# A nanobody against a Rickettsia HEAT repeats family protein

Target, a HEAT repeats family protein from Rickettsia: MLVNEEEFKKQPDVINLPEWEKSFYYIINVAHYENYDDAMNCIIKNLNNPEELIQAAALQALGILAYRFSNIKKN

Starting nanobody, numbered sequentially along the chain: QVQLAETGGGLVQPGGARTLSCAASESISNFLAMGWYRQAPGKPRELVAEITKFGRTNYGDSLKGRFTISRDNAANTVNLQMNNLAPEDTALYYCNARRYTTGGRQEYWGQGTQVTVSS

All structures here, and all judgments of whether binding rose, fell or held, came from computation rather than measurement.

## The three binding loops

The first design carried F54N in CDR2. The starting nanobody had no reliable pose on the target, so F54 had no contacts to assign. I'd call F54N neutral for predicted binding. The variant could not be placed with confidence either, and the start remained the current lead.

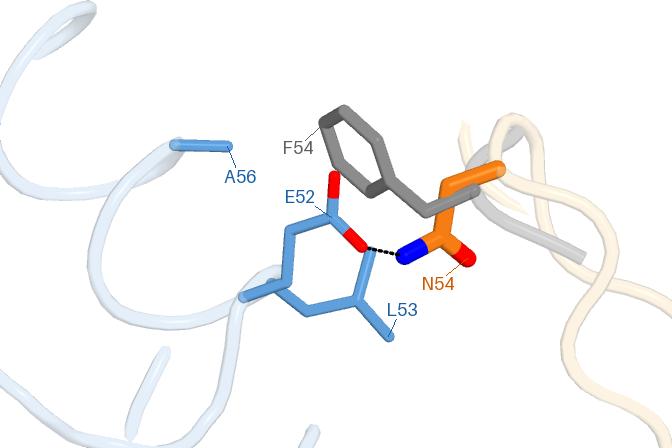
F54N near target E52, L53 and A56, with the old side chain in gray, the new one in orange and target residues in blue. In every panel, a dashed line is a polar contact in that particular model; the discussion ignores those that don't recur across predictions.

Next came L32M in CDR1, where the leucine likewise had no known partners. The variant's predicted affinity seemed unchanged. M32 did lie against target W20 and F24, a natural setting for a flexible, nonpolar side chain, but the replacement was not kept on its own.

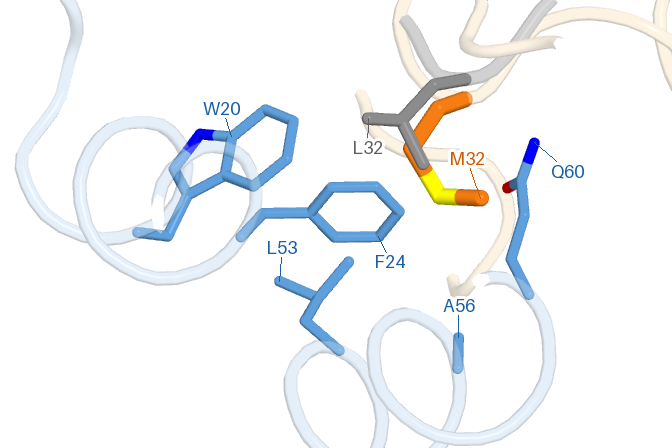
L32M with target W20, F24, L53, A56 and Q60.

L32M+T52V+T102L changed one unplaced residue in each loop. Computationally, it bound better than the start, and it became the current lead. M32 again met target W20 and F24, V52 lay against target W20 and L53, and L102 reached target I64 and Y67. Trading polar threonines for nonpolar side chains probably suited these greasy surfaces. L32M alone had not been enough, but the individual contributions could not be separated.

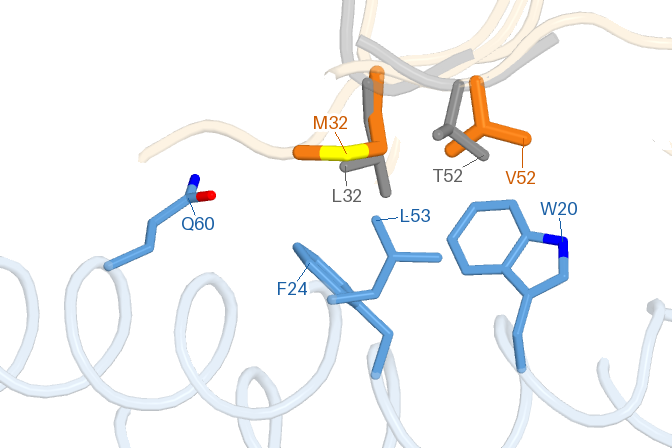
L32M and T52V with target W20, F24, L53 and Q60.

## Around target W20 and E21

R98G+R105L removed two CDR3 arginines, both salt-bridged to target E21. R98 also packed against that glutamate, and R105 against target L17 and Y25. I'd call this pair a loser for predicted binding. No dependable pose remained, plausibly because neither glycine nor leucine can pair with a carboxylate.

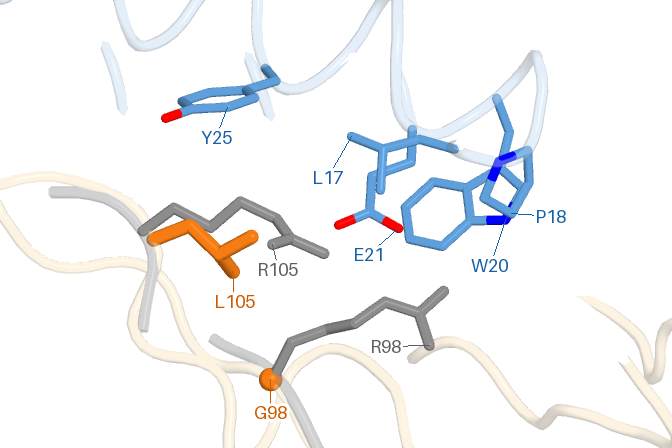
R105L and R98G laid onto the earlier design's pose, with target L17, P18, W20, E21 and Y25.

E50P+R105K replaced the CDR2 glutamate that hydrogen-bonded to target W20, along with the arginine spanning target L17, E21 and Y25. Modelled affinity appeared lower than the current lead's, and the pose became uncertain. Lysine kept the charge, but proline has no side-chain hydrogen-bond acceptor and can distort a strand. Either replacement could have been responsible.

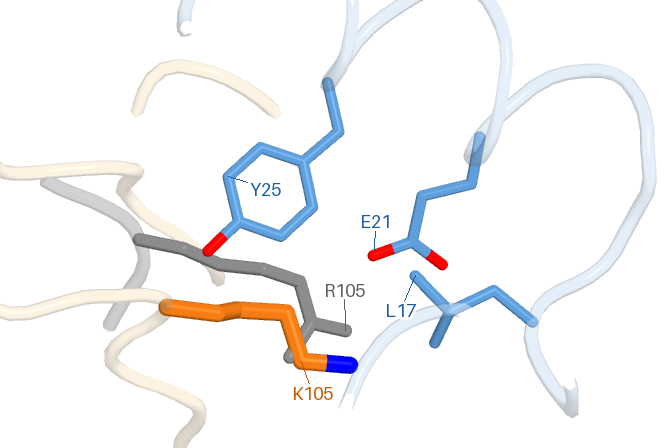
R105K with target L17, E21 and Y25.

V52W enlarged the valine that sat against target W20 and L53. In the calculations, this design bound less well than the current lead. It had no convincing placement, and I suspect an indole was too bulky for the space valine had filled.

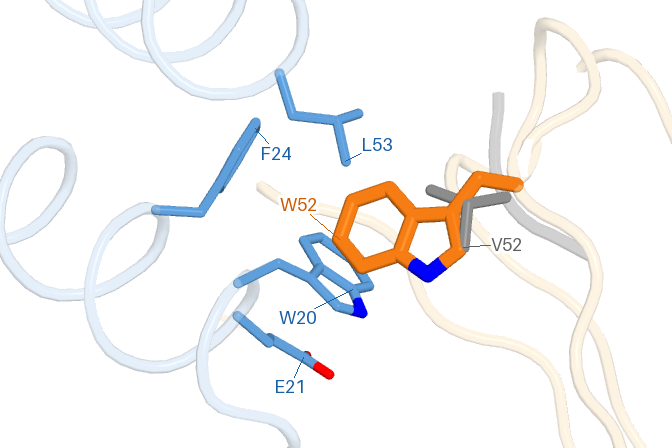
V52W laid onto the earlier design's pose, with target W20, E21, F24 and L53.

A33T+R105N altered a CDR1 alanine resting on target W20, and again the arginine contacting target L17, E21 and Y25. I'd call it a heavy loser for predicted binding. The model no longer settled on a pose. Threonine may have crowded the tryptophan, while asparagine lacks arginine's reach and charge, but the two effects were not separated.

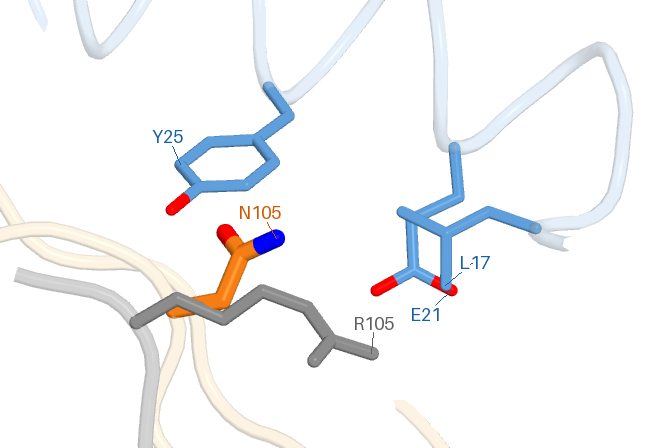
R105N laid onto the earlier design's pose, with target L17, E21 and Y25.

## CDR2 and the target's N16 to W20 stretch

E50D+N58S shortened two side chains facing target W20: E50 had hydrogen-bonded to it, and N58 had only grazed it. Predicted affinity was much higher, and this design became the current lead. D50 kept the hydrogen bond and also packed against target P18, while S58 brushed both residues.

The framework joined in, with binder Y37 hydrogen-bonding to the backbone of target N16 and binder L47 meeting target P18. Binder F54 left target E52 and A56, and binder R98 lost its packing on target E21 but kept the salt bridge. My reading is that the shorter pair let the nanobody settle closer to the target's loop, though neither replacement was tried alone.

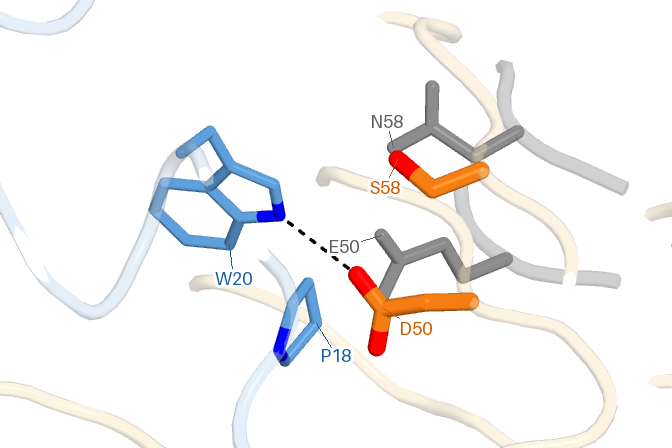
E50D and N58S with target P18 and W20.

D50W+S58L+R98M changed both residues beside target P18 and W20, plus an arginine paired with target E21. Computationally, it bound far worse than the current lead, with no trustworthy pose. Added bulk probably obstructed the close approach, and the design also gave up a hydrogen-bond acceptor and a positive charge.

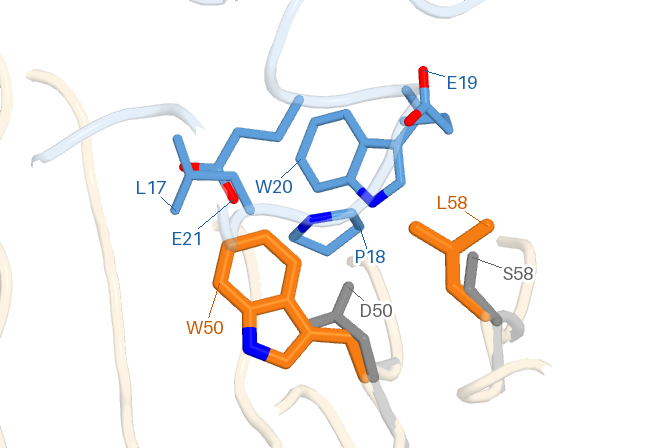
D50W and S58L laid onto the earlier design's pose, with target L17, P18, E19, W20 and E21.

R56K replaced a CDR2 arginine that formed a salt bridge with target E51 and lay against target L53. I'd call R56K a winner for predicted binding, and it was carried forward. K56 gave up the salt bridge and packed against target W20 as well as L53. An exposed ion pair is often worth little, and laying the lysine's methylenes along the tryptophan may have been worth more.

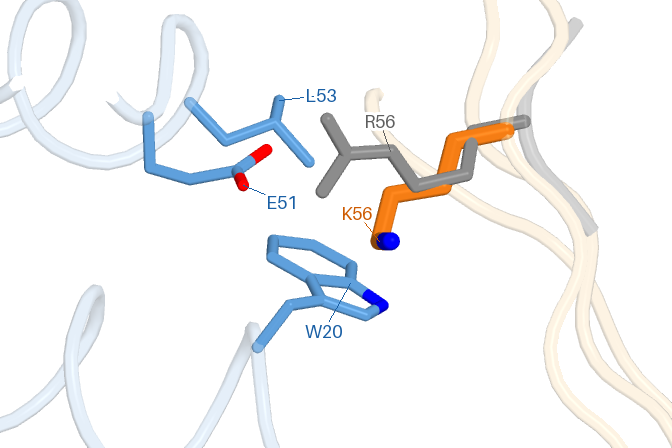
R56K with target W20, E51 and L53.

## The CDR3 tip and its neighbors

G103A added a methyl group to a glycine that only skimmed target H32. The variant's computed affinity seemed to match the current lead's, so it was not kept. A103 made no persistent contact with the target, which suggests the methyl had little to gain or disturb.

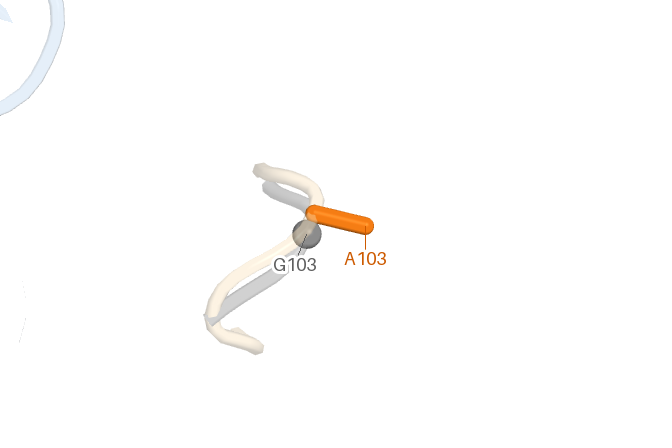
G103A, with no target residue close enough to be drawn.

D50T+G104S changed the aspartate contacting target P18 and W20, and a second glycine at the edge of target H32. In the model, this design bound much more weakly than the current lead and could not be docked reliably. Threonine might have disrupted the hydrogen bond, or serine the loop, and this design alone could not tell me which.

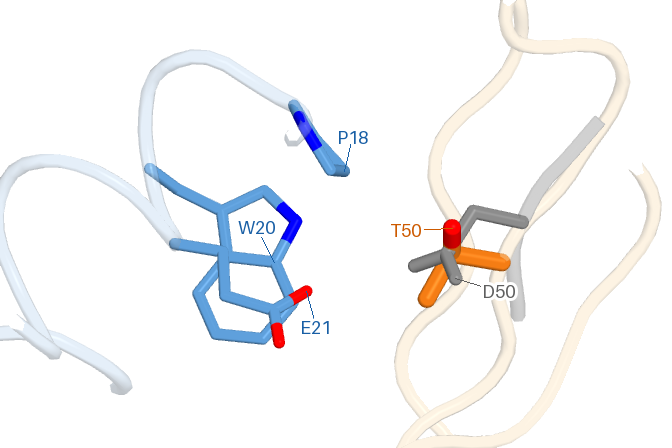
D50T with target P18, W20 and E21.

G104S was then tried by itself, replacing that glycine beside target H32. I'd call it a severe loser for predicted binding. The pose was again undefined, so serine was enough to account for the previous result, leaving D50T unjudged. So faint a contact does not explain the loss. Perhaps the loop needed a backbone conformation that only glycine adopts easily.

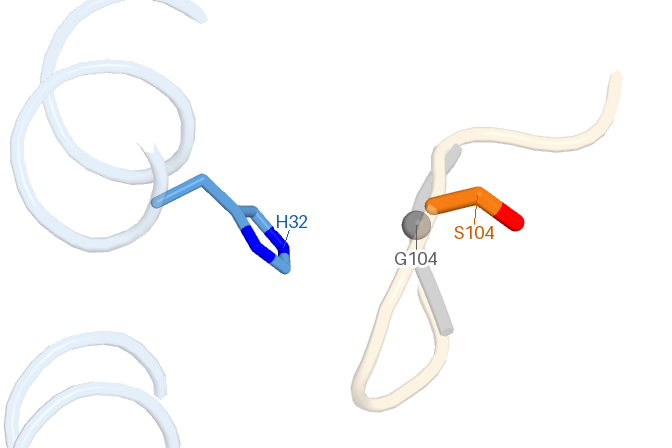
G104S with target H32.

V52L+L102Y enlarged the valine on target W20 and L53 and the leucine on target I64. Predicted affinity fell far below the current lead's. Locally, little looked amiss: L52 kept the same partners, and Y102 touched target I64 and Y67. Binder F54 and R98 regained packing on target A56 and E21, respectively, and the backbone of binder T101 hydrogen-bonded to target H32. However, binder Y37 and L47 let go of target N16 and P18. The larger side chains may have tipped the nanobody away from that loop, at a cost the new contacts did not repay.

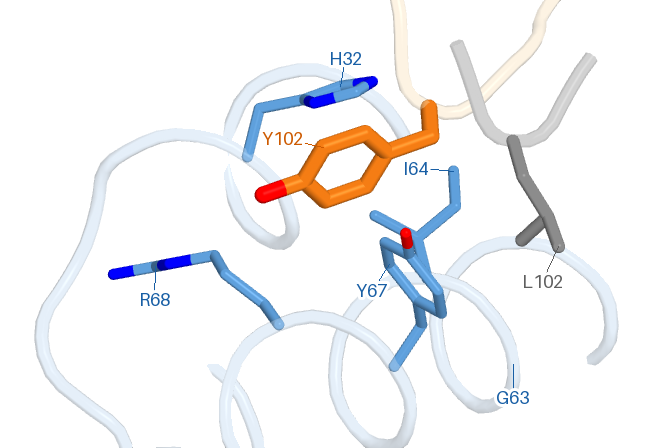
L102Y with target H32, G63, I64, Y67 and R68.

## CDR3 along the target's helices, and the CDR2 rim

V52T+Y100T+G104L changed the valine on target W20 and L53, the glycine near target H32, and a heavily engaged tyrosine. Y100 packed against target E21, F24, Y25 and I28, and hydrogen-bonded to target E21 and, through its backbone, to target Q60. Computationally, the variant bound far less well than the current lead. No credible pose survived, and each replacement was suspect, since the design added polarity to a nonpolar patch, removed a ring and gave up the sensitive glycine.

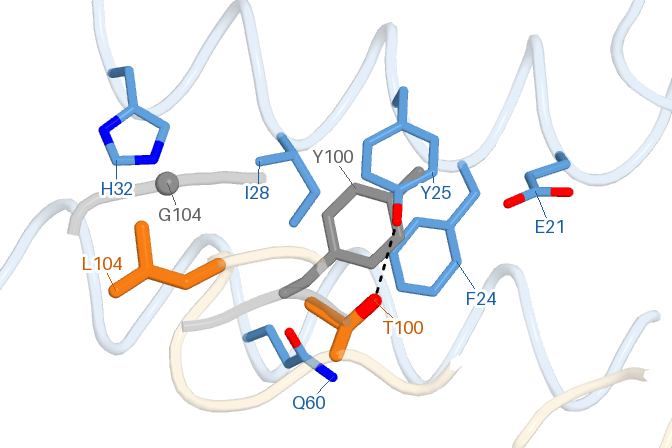
Y100T and G104L with target E21, F24, Y25, I28, H32 and Q60.

Y100E changed only the tyrosine nestled among target E21, F24, Y25 and I28. I'd call it a major loser for predicted binding, and its placement was unresolved. Glutamate probably could not replace the ring's packing, and it would also have brought a negative charge close to target E21.

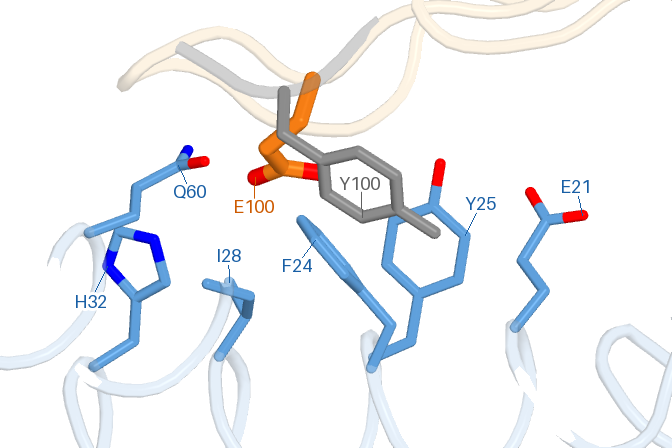
Y100E with target E21, F24, Y25, I28, H32 and Q60.

F54N+G103A combined two earlier replacements. By then F54 had no lasting contact with the target, and G103 still skimmed target H32. Modelled affinity came out higher, and the pair joined the current lead. N54 just reached target L53 and A103 just reached target H32, too lightly to explain the gain. Each had been neutral alone, but F54N had been tried only on the unplaced starting nanobody, so it may have helped by itself here or acted together with G103A.

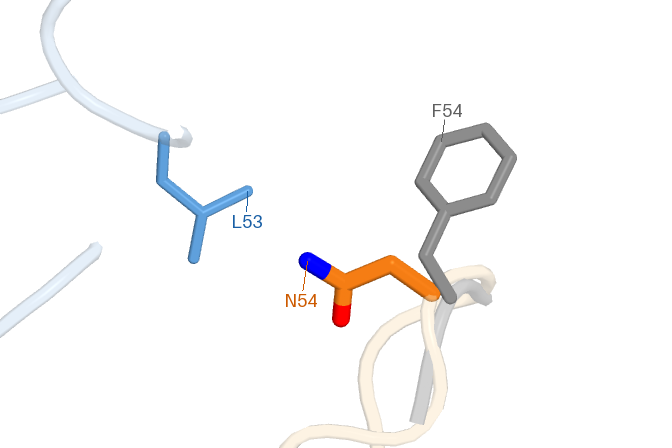
F54N with target L53.

M32Y+Y100V+R105L replaced the methionine on target W20 and F24, the central tyrosine, and the arginine on target L17, E21 and Y25. The computed binding was far poorer than the current lead's, with no secure pose. Valine and leucine forfeited polar bonds to target E21, and Y32 may have been too large, though the blame could not be apportioned.

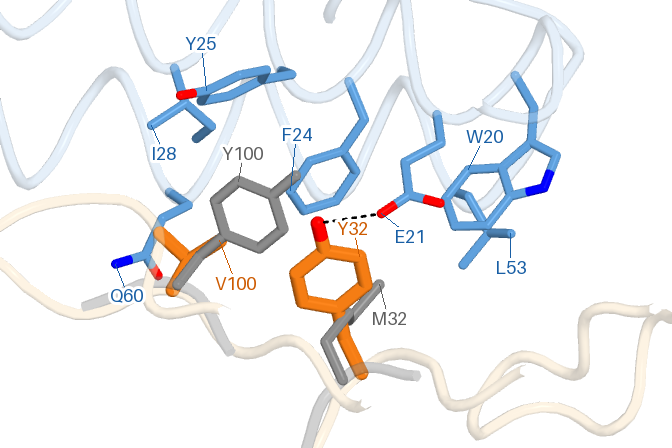
Y100V and M32Y with target W20, E21, F24, Y25, I28, L53 and Q60.

K56L+R105K changed the lysine on target W20 and L53 and, once more, the arginine on target L17, E21 and Y25. I'd call this pair a loser for predicted binding, by a wide margin. L56 held only target W20. K105 kept the salt bridge to target E21 but lost the packing on target L17 and Y25, and a new hydrogen bond from the backbone of binder T101 to target Q60 did not compensate. Arginine's reach and flat guanidinium may matter beyond its charge, although position 105 was never changed alone.

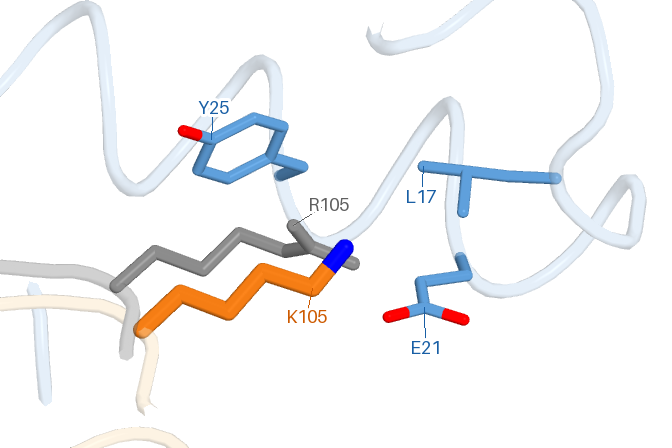
R105K with target L17, E21 and Y25.

## What the target asks of a binder

The best design carried L32M+E50D+T52V+F54N+R56K+N58S+T102L+G103A. It had a confidently modelled interface and was predicted to bind far better than the start.

Its sequence: QVQLAETGGGLVQPGGARTLSCAASESISNFMAMGWYRQAPGKPRELVADIVKNGKTSYGDSLKGRFTISRDNAANTVNLQMNNLAPEDTALYYCNARRYTLAGRQEYWGQGTQVTVSS

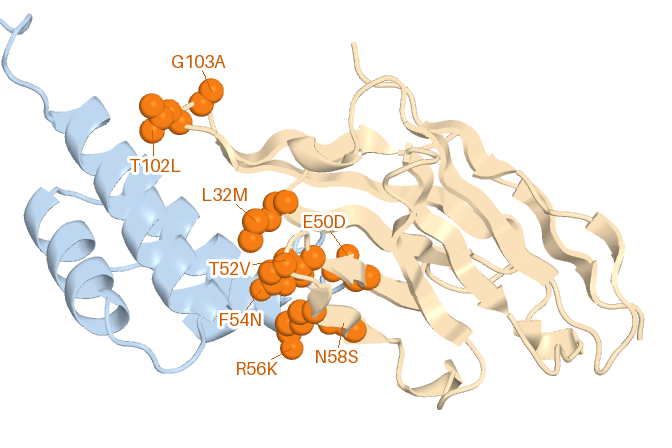
The final complex, with the target in pale blue, the binder in pale orange and side chains that differ from the start as orange spheres.

The predictions favor a close, modestly sized surround for target W20: binder M32, A33 and V52 for nonpolar packing, D50 for a hydrogen bond, and K56 lying across target W20 and L53. The short D50 and S58 pair seems to let framework Y37 and L47 reach target N16 and P18, with the backbone of binder R45 also hydrogen-bonding to target N16.

In CDR3, they favor tyrosine at 100, packed against target F24, Y25 and I28 and hydrogen-bonded to target E21. Arginines at 98 and 105 pair with that same glutamate, leucine at 102 covers target I64, and position 104 is best left as glycine.

They argue against bulk at binder position 52, a negative charge at 100 and serine at 104. On the weaker evidence of combined replacements, they also disfavor large residues at 50 and 58, losing either CDR3 arginine, and gaining contacts elsewhere at the expense of the framework's hold on target N16 and P18.